Student: The target is a DUF3558 domain-containing protein from Actinokineospora: MGVRSWAGAVLVAVALGTSACSSDEQAAPPPPTPIGDGPLRLTDPCTLLPASAASVAGLRRVTPTGGTGYRDCQFEHGPQGSAPDYSVSVGIIASGEFPSTQDSTLFVRDTTAPAGRQGTRLRYTAVPACQYVADTAPKERISVMVTGAAGGAEQACQVLDSLAAEVVKALPAGV

The starting minibinder is: MTIVTIRDEDGNDFILLRDDNMPDPIVEIVVVKDGRYRYLGVFKIDDDLDSDDEIFKEAFALAKERFKQQ

In silico complex, binder last:
Amino acid sequence: MGVRSWAGAVLVAVALGTSACSSDEQAAPPPPTPIGDGPLRLTDPCTLLPASAASVAGLRRVTPTGGTGYRDCQFEHGPQGSAPDYSVSVGIIASGEFPSTQDSTLFVRDTTAPAGRQGTRLRYTAVPACQYVADTAPKERISVMVTGAAGGAEQACQVLDSLAAEVVKALPAGV
Amino acid sequence: MTIVTIRDEDGNDFILLRDDNMPDPIVEIVVVKDGRYRYLGVFKIDDDLDSDDEIFKEAFALAKERFKQQ
Repeated sequence: MGVRSWAGAVLVAVALGTSACSSDEQAAPPPPTPIGDGPLRLTDPCTLLPASAASVAGLRRVTPTGGTGYRDCQFEHGPQGSAPDYSVSVGIIASGEFPSTQDSTLFVRDTTAPAGRQGTRLRYTAVPACQYVADTAPKERISVMVTGAAGGAEQACQVLDSLAAEVVKALPAGV
Repeated sequence: MTIVTIRDEDGNDFILLRDDNMPDPIVEIVVVKDGRYRYLGVFKIDDDLDSDDEIFKEAFALAKERFKQQ
């Protein structure tokens, strides 16, 4: 029983990938430091675009980023070893104010409801990017950002619309 | 709207995006490394900073730190 607790951890690592036993599987992410007080404060944003949905979309996961008040999961689209067509960030932000969804010269905004969740789509004017932002609590937002599409912000928005729906479907119950 | 691009020591371009019409100095960051765009999210910068130059310097420092954590 106690002697097998790390054997149980080996089973978990083997079933989902071995992280500590010299495997070339992805390293297990560190336990998240809470960001803010919202329902997603401990959530790994990589769980918000599940591996099956990412695989169907042609996305491969890369090293996530994070910091004070912000945590994300990063993906690249395209053949491995080549510059990606575009990248995708799925983020959790401890704020009800940013990214801004009000009128701005940075983007053209539109109301959208991927998978039924009311939010804002932001088509950027100066970078080839499109973002979906939705509140999950008064001081918590999710963000899905597509960046770098060769067809510019318009192509980024086309890609974003299907990805945002998948992220919304992956939100924990009650969020 | 103000957009500033700052190159780090490794040759990565940090595109800093700010809407001057917003009451708080909020800066969104896109980094370009090896021709690859990556969103680094957003920072709310101290509104005690008196100039746009100081706001963007602070945003760049924070963005570099966030980028190193990947």

Tutor: All structures and outcomes here are computed, with each mutation's effect inferred from a predicted complex rather than measured.

Student: With E28W, would the binder hold the target more firmly?

Tutor: No, far less firmly, according to the prediction. The binder's Glu28, in its third strand, hydrogen-bonds to and packs against the target's Tyr124. With tryptophan, no reliable binding arrangement emerges. The bulky ring may not fit there.

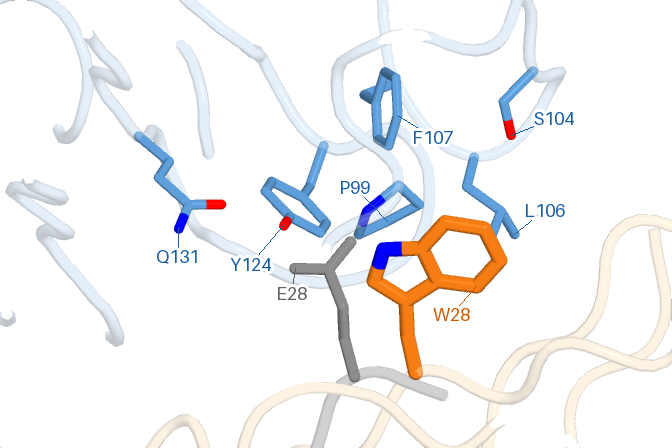
E28W near target Tyr124 and Gln131, with the old side chain gray, the new one orange and target residues blue. In every panel, a dashed line is a polar contact in that particular model; only those that persist from model to model count as bonds in the text.

Student: Is it true, as my colleague thinks, that Y39R binds more poorly than the parent?

Tutor: Yes, the predicted binding is far weaker. The binder's Tyr39, in the fourth strand, rests on the target's Ser89 and Met145 while its backbone hydrogen-bonds to Gln74. Arginine gives no convincing complex, perhaps because a flexible, charged chain replaces a flat ring poorly.

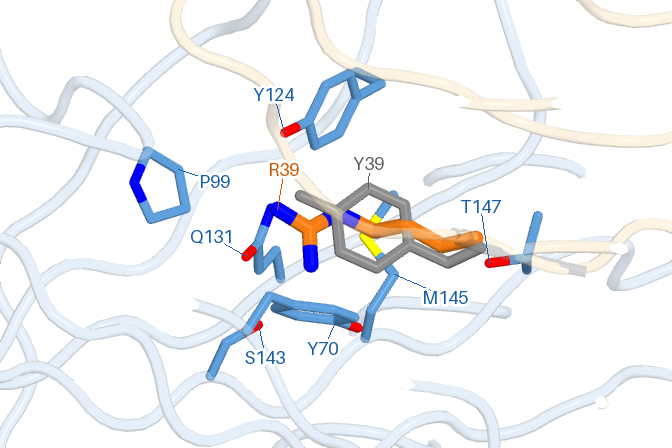
Y39R laid onto the parent's pose, near target Tyr70, Gln131 and Met145.

Student: Does Y39L improve affinity?

Tutor: No, predicted affinity drops sharply, and the binder's placement becomes uncertain. Leucine could in principle pack against the target's Met145, but it is shorter than tyrosine and has no ring or hydroxyl. Being hydrophobic is apparently not enough.

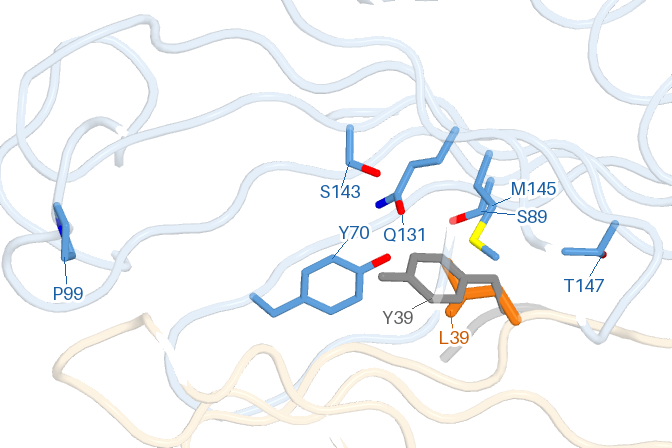
Y39L near target Ser89, Gln131 and Met145.

Student: Is complex formation favoured or disfavoured by L17I/Q69A?

Tutor: Strongly disfavoured in the prediction, with no dependable pose. The binder's Leu17, in the second strand, packs against the target's Leu106, while Gln69 in the helix only grazes Gly66. Isoleucine branches closer to the backbone and may spoil that fit, but either mutation could be responsible.

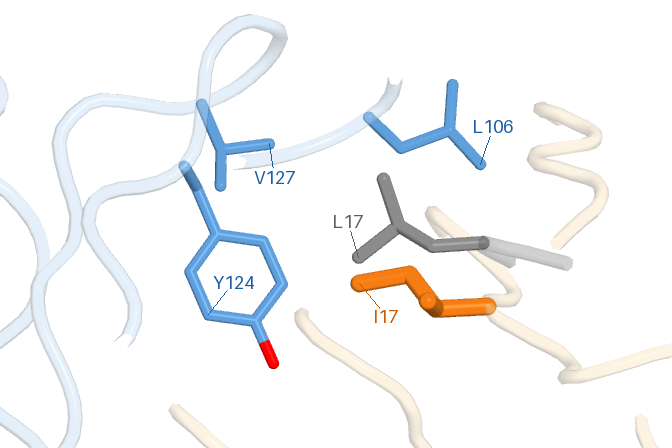
L17I near target Leu106, Tyr124 and Val127.

Student: Would Y39N give a firmer hold?

Tutor: No, a far weaker one is predicted, again without a trustworthy pose. Asparagine can hydrogen-bond, but it is probably too small and polar to cover the target's Ser89 and Met145 as tyrosine does.

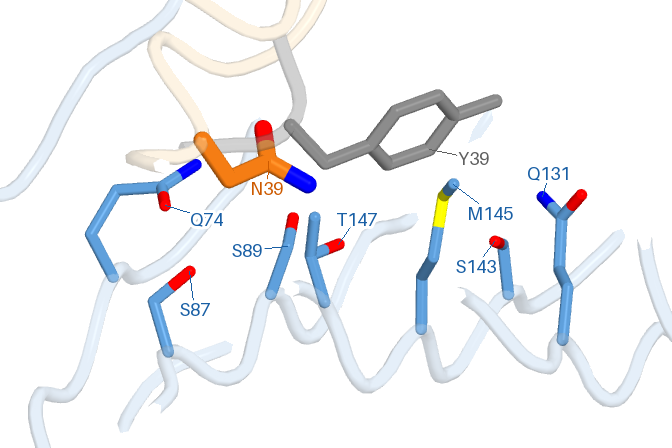
Y39N near target Gln74, Ser89 and Met145.

Student: Does M22K/R36D/Y37S bind more poorly than the parent?

Tutor: Yes, it is expected to bind far more poorly, and no clear pose emerges. The binder's Met22, in a loop, only brushes the target's Ser100 and Gln102. In the fourth strand, Arg36 packs on the target's Ala83 and Pro84, while Tyr37 lies against Pro128, Thr147 and Gly148 and makes a backbone hydrogen bond to Ser87. Serine gives up the ring, and aspartate brings negative charge near the target's Glu76. Both could hurt, but their effects cannot be separated.

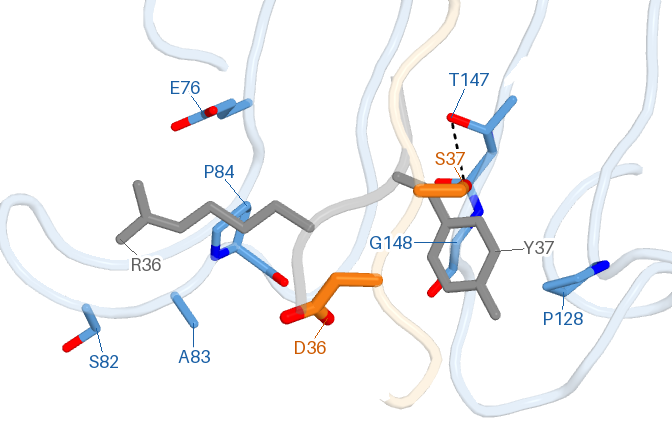
Y37S/R36D near target Glu76, Pro84, Pro128 and Thr147.

Student: What does D19E/R38E/R66I do to affinity?

Tutor: Predicted affinity falls steeply, with no reliable complex. In the parent, the binder's loop residue Asp19 hydrogen-bonds to the target's Ser104, Arg38 forms a salt bridge with Glu76, and the helical Arg66 lies on Thr65, Gly66 and Tyr70. Turning that salt bridge into a meeting of like charges is a plausible cause, though the other mutations may contribute.

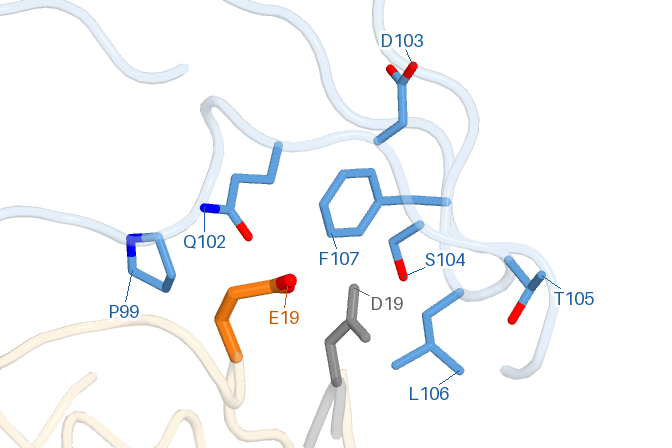
D19E near target Gln102, Ser104 and Leu106.

Student: Does R18Q/E28I favour or disfavour the complex?

Tutor: Neither; predicted formation is about the same, and the parent stays. The binder's loop position 18 skims the target's Leu106 with either residue. Ile28 gives up the hydrogen bond to the target's Tyr124 but packs against it and Phe98. So that bond seems dispensable here, and tryptophan's trouble was more likely its bulk.

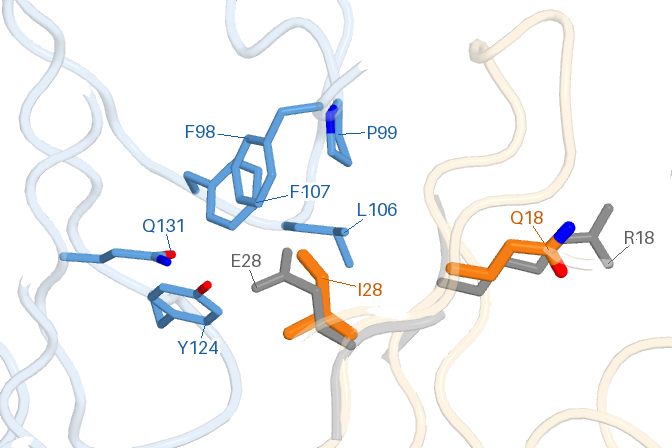
E28I/R18Q near target Phe98, Leu106 and Tyr124.

Student: Would the binder grip more firmly with L40W?

Tutor: No, the modelled grip is far weaker. The binder's Leu40, in the fourth strand, has only slight contact with the target's Thr65 and Tyr70. Tryptophan might seem able to close the gap, but no credible pose results. It may crowd the interface or disturb the binder's own packing.

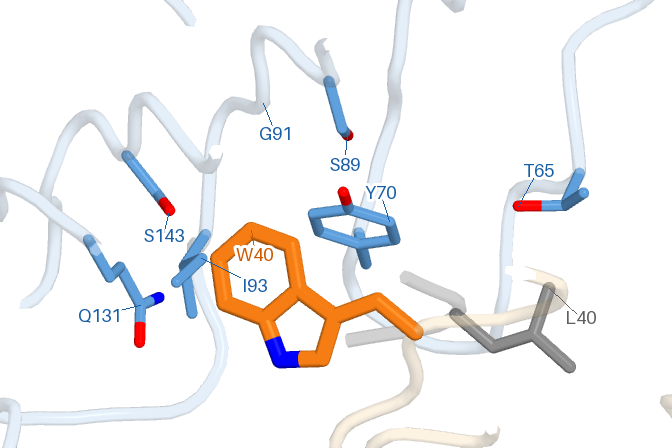
L40W near target Thr65, Tyr70 and Ile93.

Student: My colleague expects D20E/V30I to bind more poorly than the parent. Does it?

Tutor: No, it is predicted to bind more strongly, and it becomes the parent. The binder's loop position 20 has no consistent target contact before or after. In the third strand, Val30 only brushes the target's Met145 and Thr147, whereas Ile30 packs on Val127. An extra carbon reaching a hydrophobic neighbour is a reasonable explanation, although neither mutation appears alone.

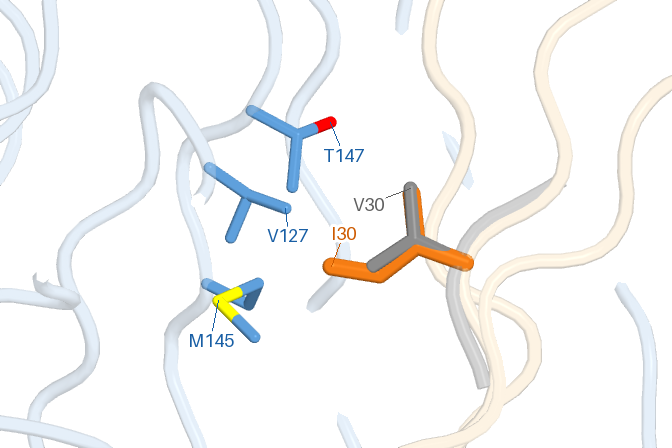
V30I near target Val127, Met145 and Thr147.

Student: Does T2P improve affinity?

Tutor: Yes, predicted affinity improves, and this design is the next parent. Thr2, in the binder's opening loop, makes no lasting contact, but Pro2 packs on the target's Leu106. The binder's Met1 leaves Thr105 and Leu106, Glu28 loses its packing on Tyr124, and Asn21 gains a hydrogen bond to the target's Asp103 backbone. Proline's rigid, nonpolar ring may give Leu106 a steadier partner than the terminal methionine does.

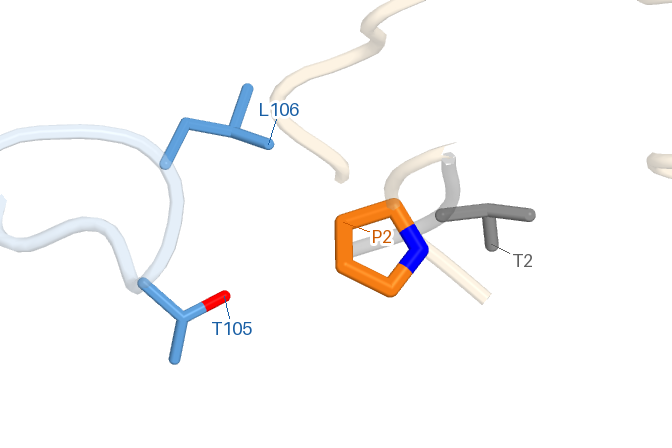
T2P near target Thr105 and Leu106.

Student: Is complex formation favoured by I15T/R36M/L40F?

Tutor: No, it is heavily disfavoured in the prediction. In the binder's second strand, Ile15 packs on the target's Val127, which the smaller, polar threonine hardly reaches. Met36 packs on the target's Pro84 and Tyr86 but loses the salt bridge that Arg36 makes with Glu76 in this parent. Phe40 gains packing on Thr65. Elsewhere, the binder's Tyr39 and Asn21 lose hydrogen bonds to the target's Gln131 and Asp103, despite some new packing on Tyr70. No single mutation can be blamed.

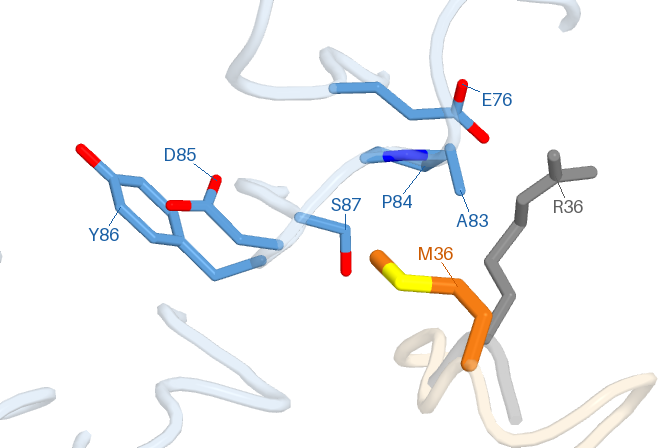
R36M near target Glu76, Pro84 and Tyr86.

Student: Would I15L/R36F hold the target more firmly?

Tutor: No, about as firmly as before in the prediction, so the parent stays. The binder's Leu15 also loosens the contact with the target's Val127. Phe36 forfeits the salt bridge but spreads over Glu76 and the stretch from Pro84 to Ser87, which may compensate. The previous design has similar losses at these positions, so they alone seem unlikely to explain its large drop.

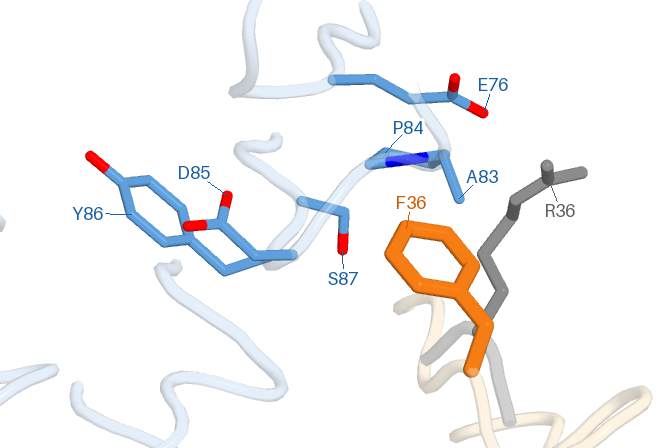
R36F near target Glu76, Pro84, Tyr86 and Ser87.

Student: Is P23I/Y39I/R66Y a poorer binder than the parent?

Tutor: Yes, far poorer by prediction. The binder's Ile23 packs on the target's Glu97, which the loop proline only grazes. Ile39 packs on Ser89, Met145 and Thr147, but the hydrogen bonds to Gln131 and the backbone link to Gln74 are gone. Tyr66 scarcely meets Gly66, losing arginine's hydrogen bond there and its packing on Thr65 and Tyr70. The result fits the other Tyr39 replacements, though losing Arg66 may matter too.

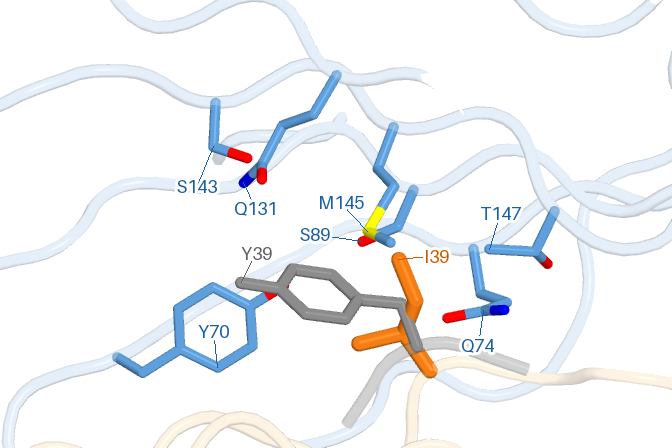
Y39I near target Gln74, Ser89, Gln131 and Met145.

Student: Does affinity improve with M22N/P23H/Q70R?

Tutor: Yes, computed affinity rises, and all three mutations carry forward. In this parent, the binder's Met22 packs on the target's Glu97, Phe98 and Pro99. Asn22 instead hydrogen-bonds to the Glu97 backbone and packs on Ser100, while His23 makes no persistent contact. The binder's Asp24 also gains a bond to the Glu97 backbone, and Asp19 one to Ser100. At the binder's end, Arg70 covers the target's Thr63 as well as Thr65. Removing proline may let the loop settle into these bonds, but the credit belongs to the set.

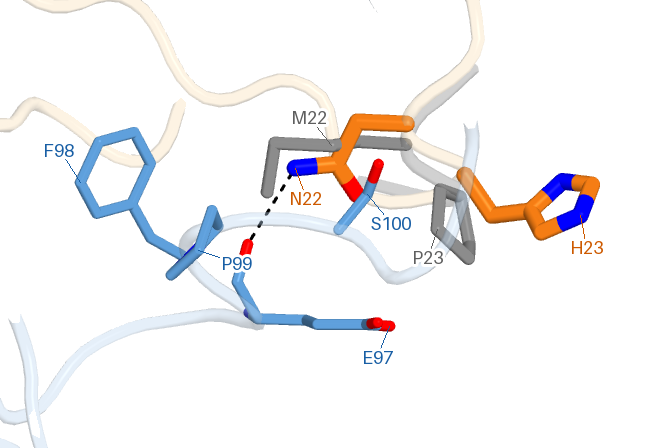
M22N/P23H near target Glu97, Phe98, Pro99 and Ser100.

Student: Is the complex favoured or disfavoured by Y39W/R70D?

Tutor: Strongly disfavoured, the prediction says. The binder's Trp39 keeps the backbone bond to the target's Gln74, packs on Ser89 and Met145, and reaches Tyr70 and Ser143, yet loses the hydrogen bond to Gln131. The short Asp70 has only glancing contact with Thr63 through Thr65, and the binder's loop from Asp19 to Asp24 loosens. Either mutation may be at fault, but a larger ring shows no sign of replacing tyrosine.

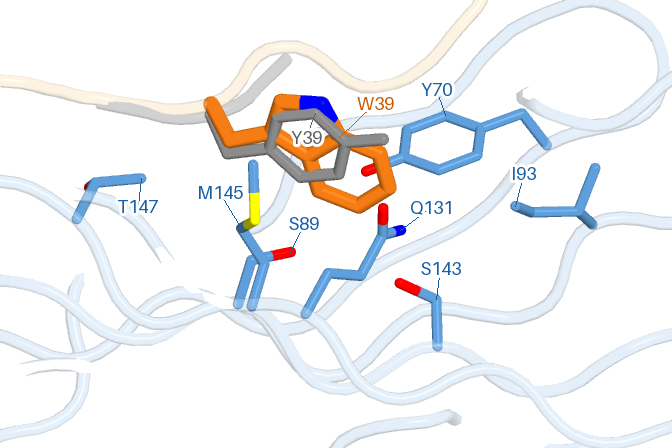
Y39W near target Tyr70, Ser89, Gln131 and Met145.

Student: Would D19H make the hold firmer?

Tutor: No, the predicted hold is weaker. The binder's Asp19 hydrogen-bonds to the target's Ser100 and packs on Ser104, whereas histidine lies against Pro99 and Leu106. The binder's Glu20 gains bonds to Thr105, but Asn22 and Asp24 lose theirs to the Glu97 backbone, although Asn22 bonds to its side chain. A small carboxylate seems better at keeping this loop in position.

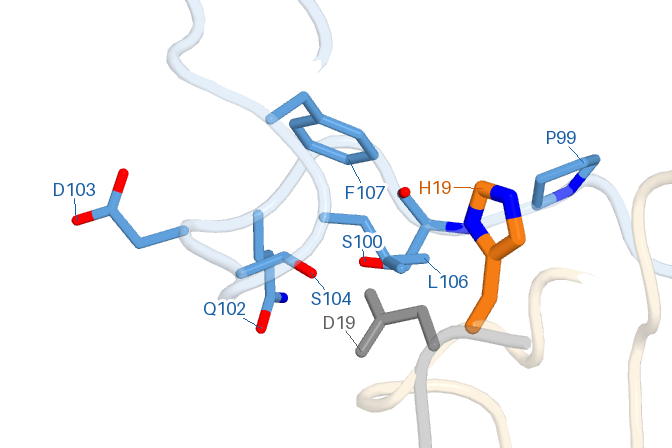
D19H near target Pro99, Ser100, Ser104 and Leu106.

Student: Is my colleague right that L17M binds more poorly?

Tutor: No, predicted binding is comparable, and the parent is kept. Like leucine, the binder's Met17 packs on the target's Leu106 and Tyr124, though Arg38 and Arg70 lose their packing on the target's Gln74 and Thr63. A flexible hydrophobic chain appears acceptable here.

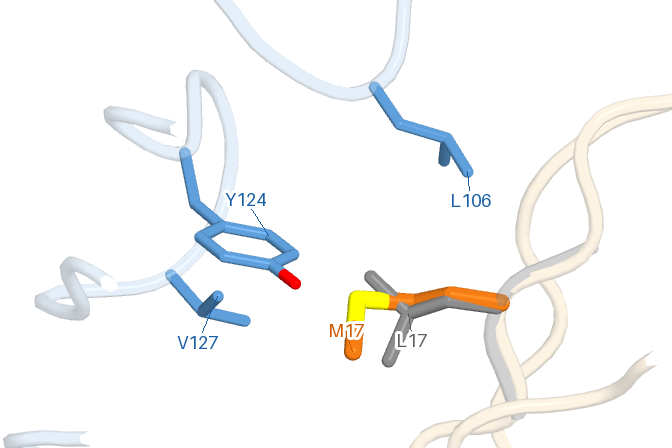
L17M near target Leu106, Tyr124 and Val127.

Student: Which design is best overall?

Tutor: The one combining T2P, D20E, M22N, P23H, V30I and Q70R. It is predicted to bind far better than the start, with a confidently modelled interface. Its sequence is: MPIVTIRDEDGNDFILLRDENNHDPIVEIIVVKDGRYRYLGVFKIDDDLDSDDEIFKEAFALAKERFKQR

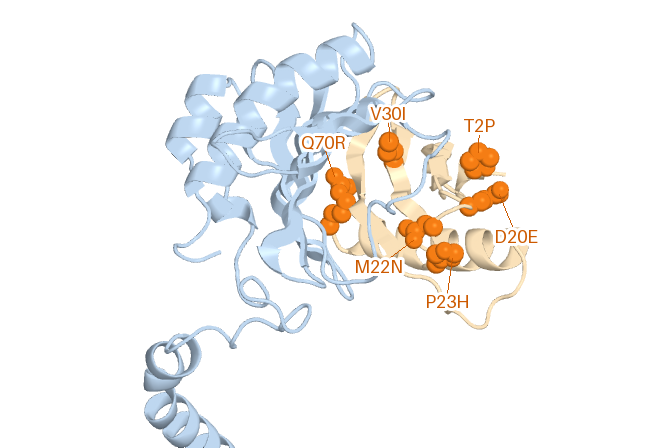
The final complex, with the target pale blue, the binder pale orange and side chains that differ from the start as orange spheres.

Student: What does this target want from a binder?

Tutor: The predictions favour a strand held by backbone hydrogen bonds from the binder's Tyr37 and Tyr39 to the target's Ser87 and Gln74. Tyr39 is the clearest requirement: its ring covers Ser89 and Met145, it hydrogen-bonds to Gln131, and every design replacing it fares far worse. The best design also keeps Tyr37 against Pro128, Arg38 paired with Glu76, and Arg66 and Arg70 along the target's Thr63 to Gly66 loop, though none is tested alone.

They also favour moderately sized nonpolar side chains: Pro2 and leucine or methionine at 17 against the target's Leu106, Ile15 and Ile30 against Val127, and Ile26 and Val42 against Phe98. Position 28 appears to accept glutamate or isoleucine, and 36 arginine or phenylalanine. The target's loop from Glu97 to Ser104 suits small polar partners such as Asp19, Asn21, Asn22 and Asp24.

The predictions argue against tryptophan at 28 or 40, histidine at 19 and replacing Tyr39. Less certainly, since those mutations come in groups, they discourage isoleucine at 17 and acidic residues at 36 or 38, near the target's Glu76.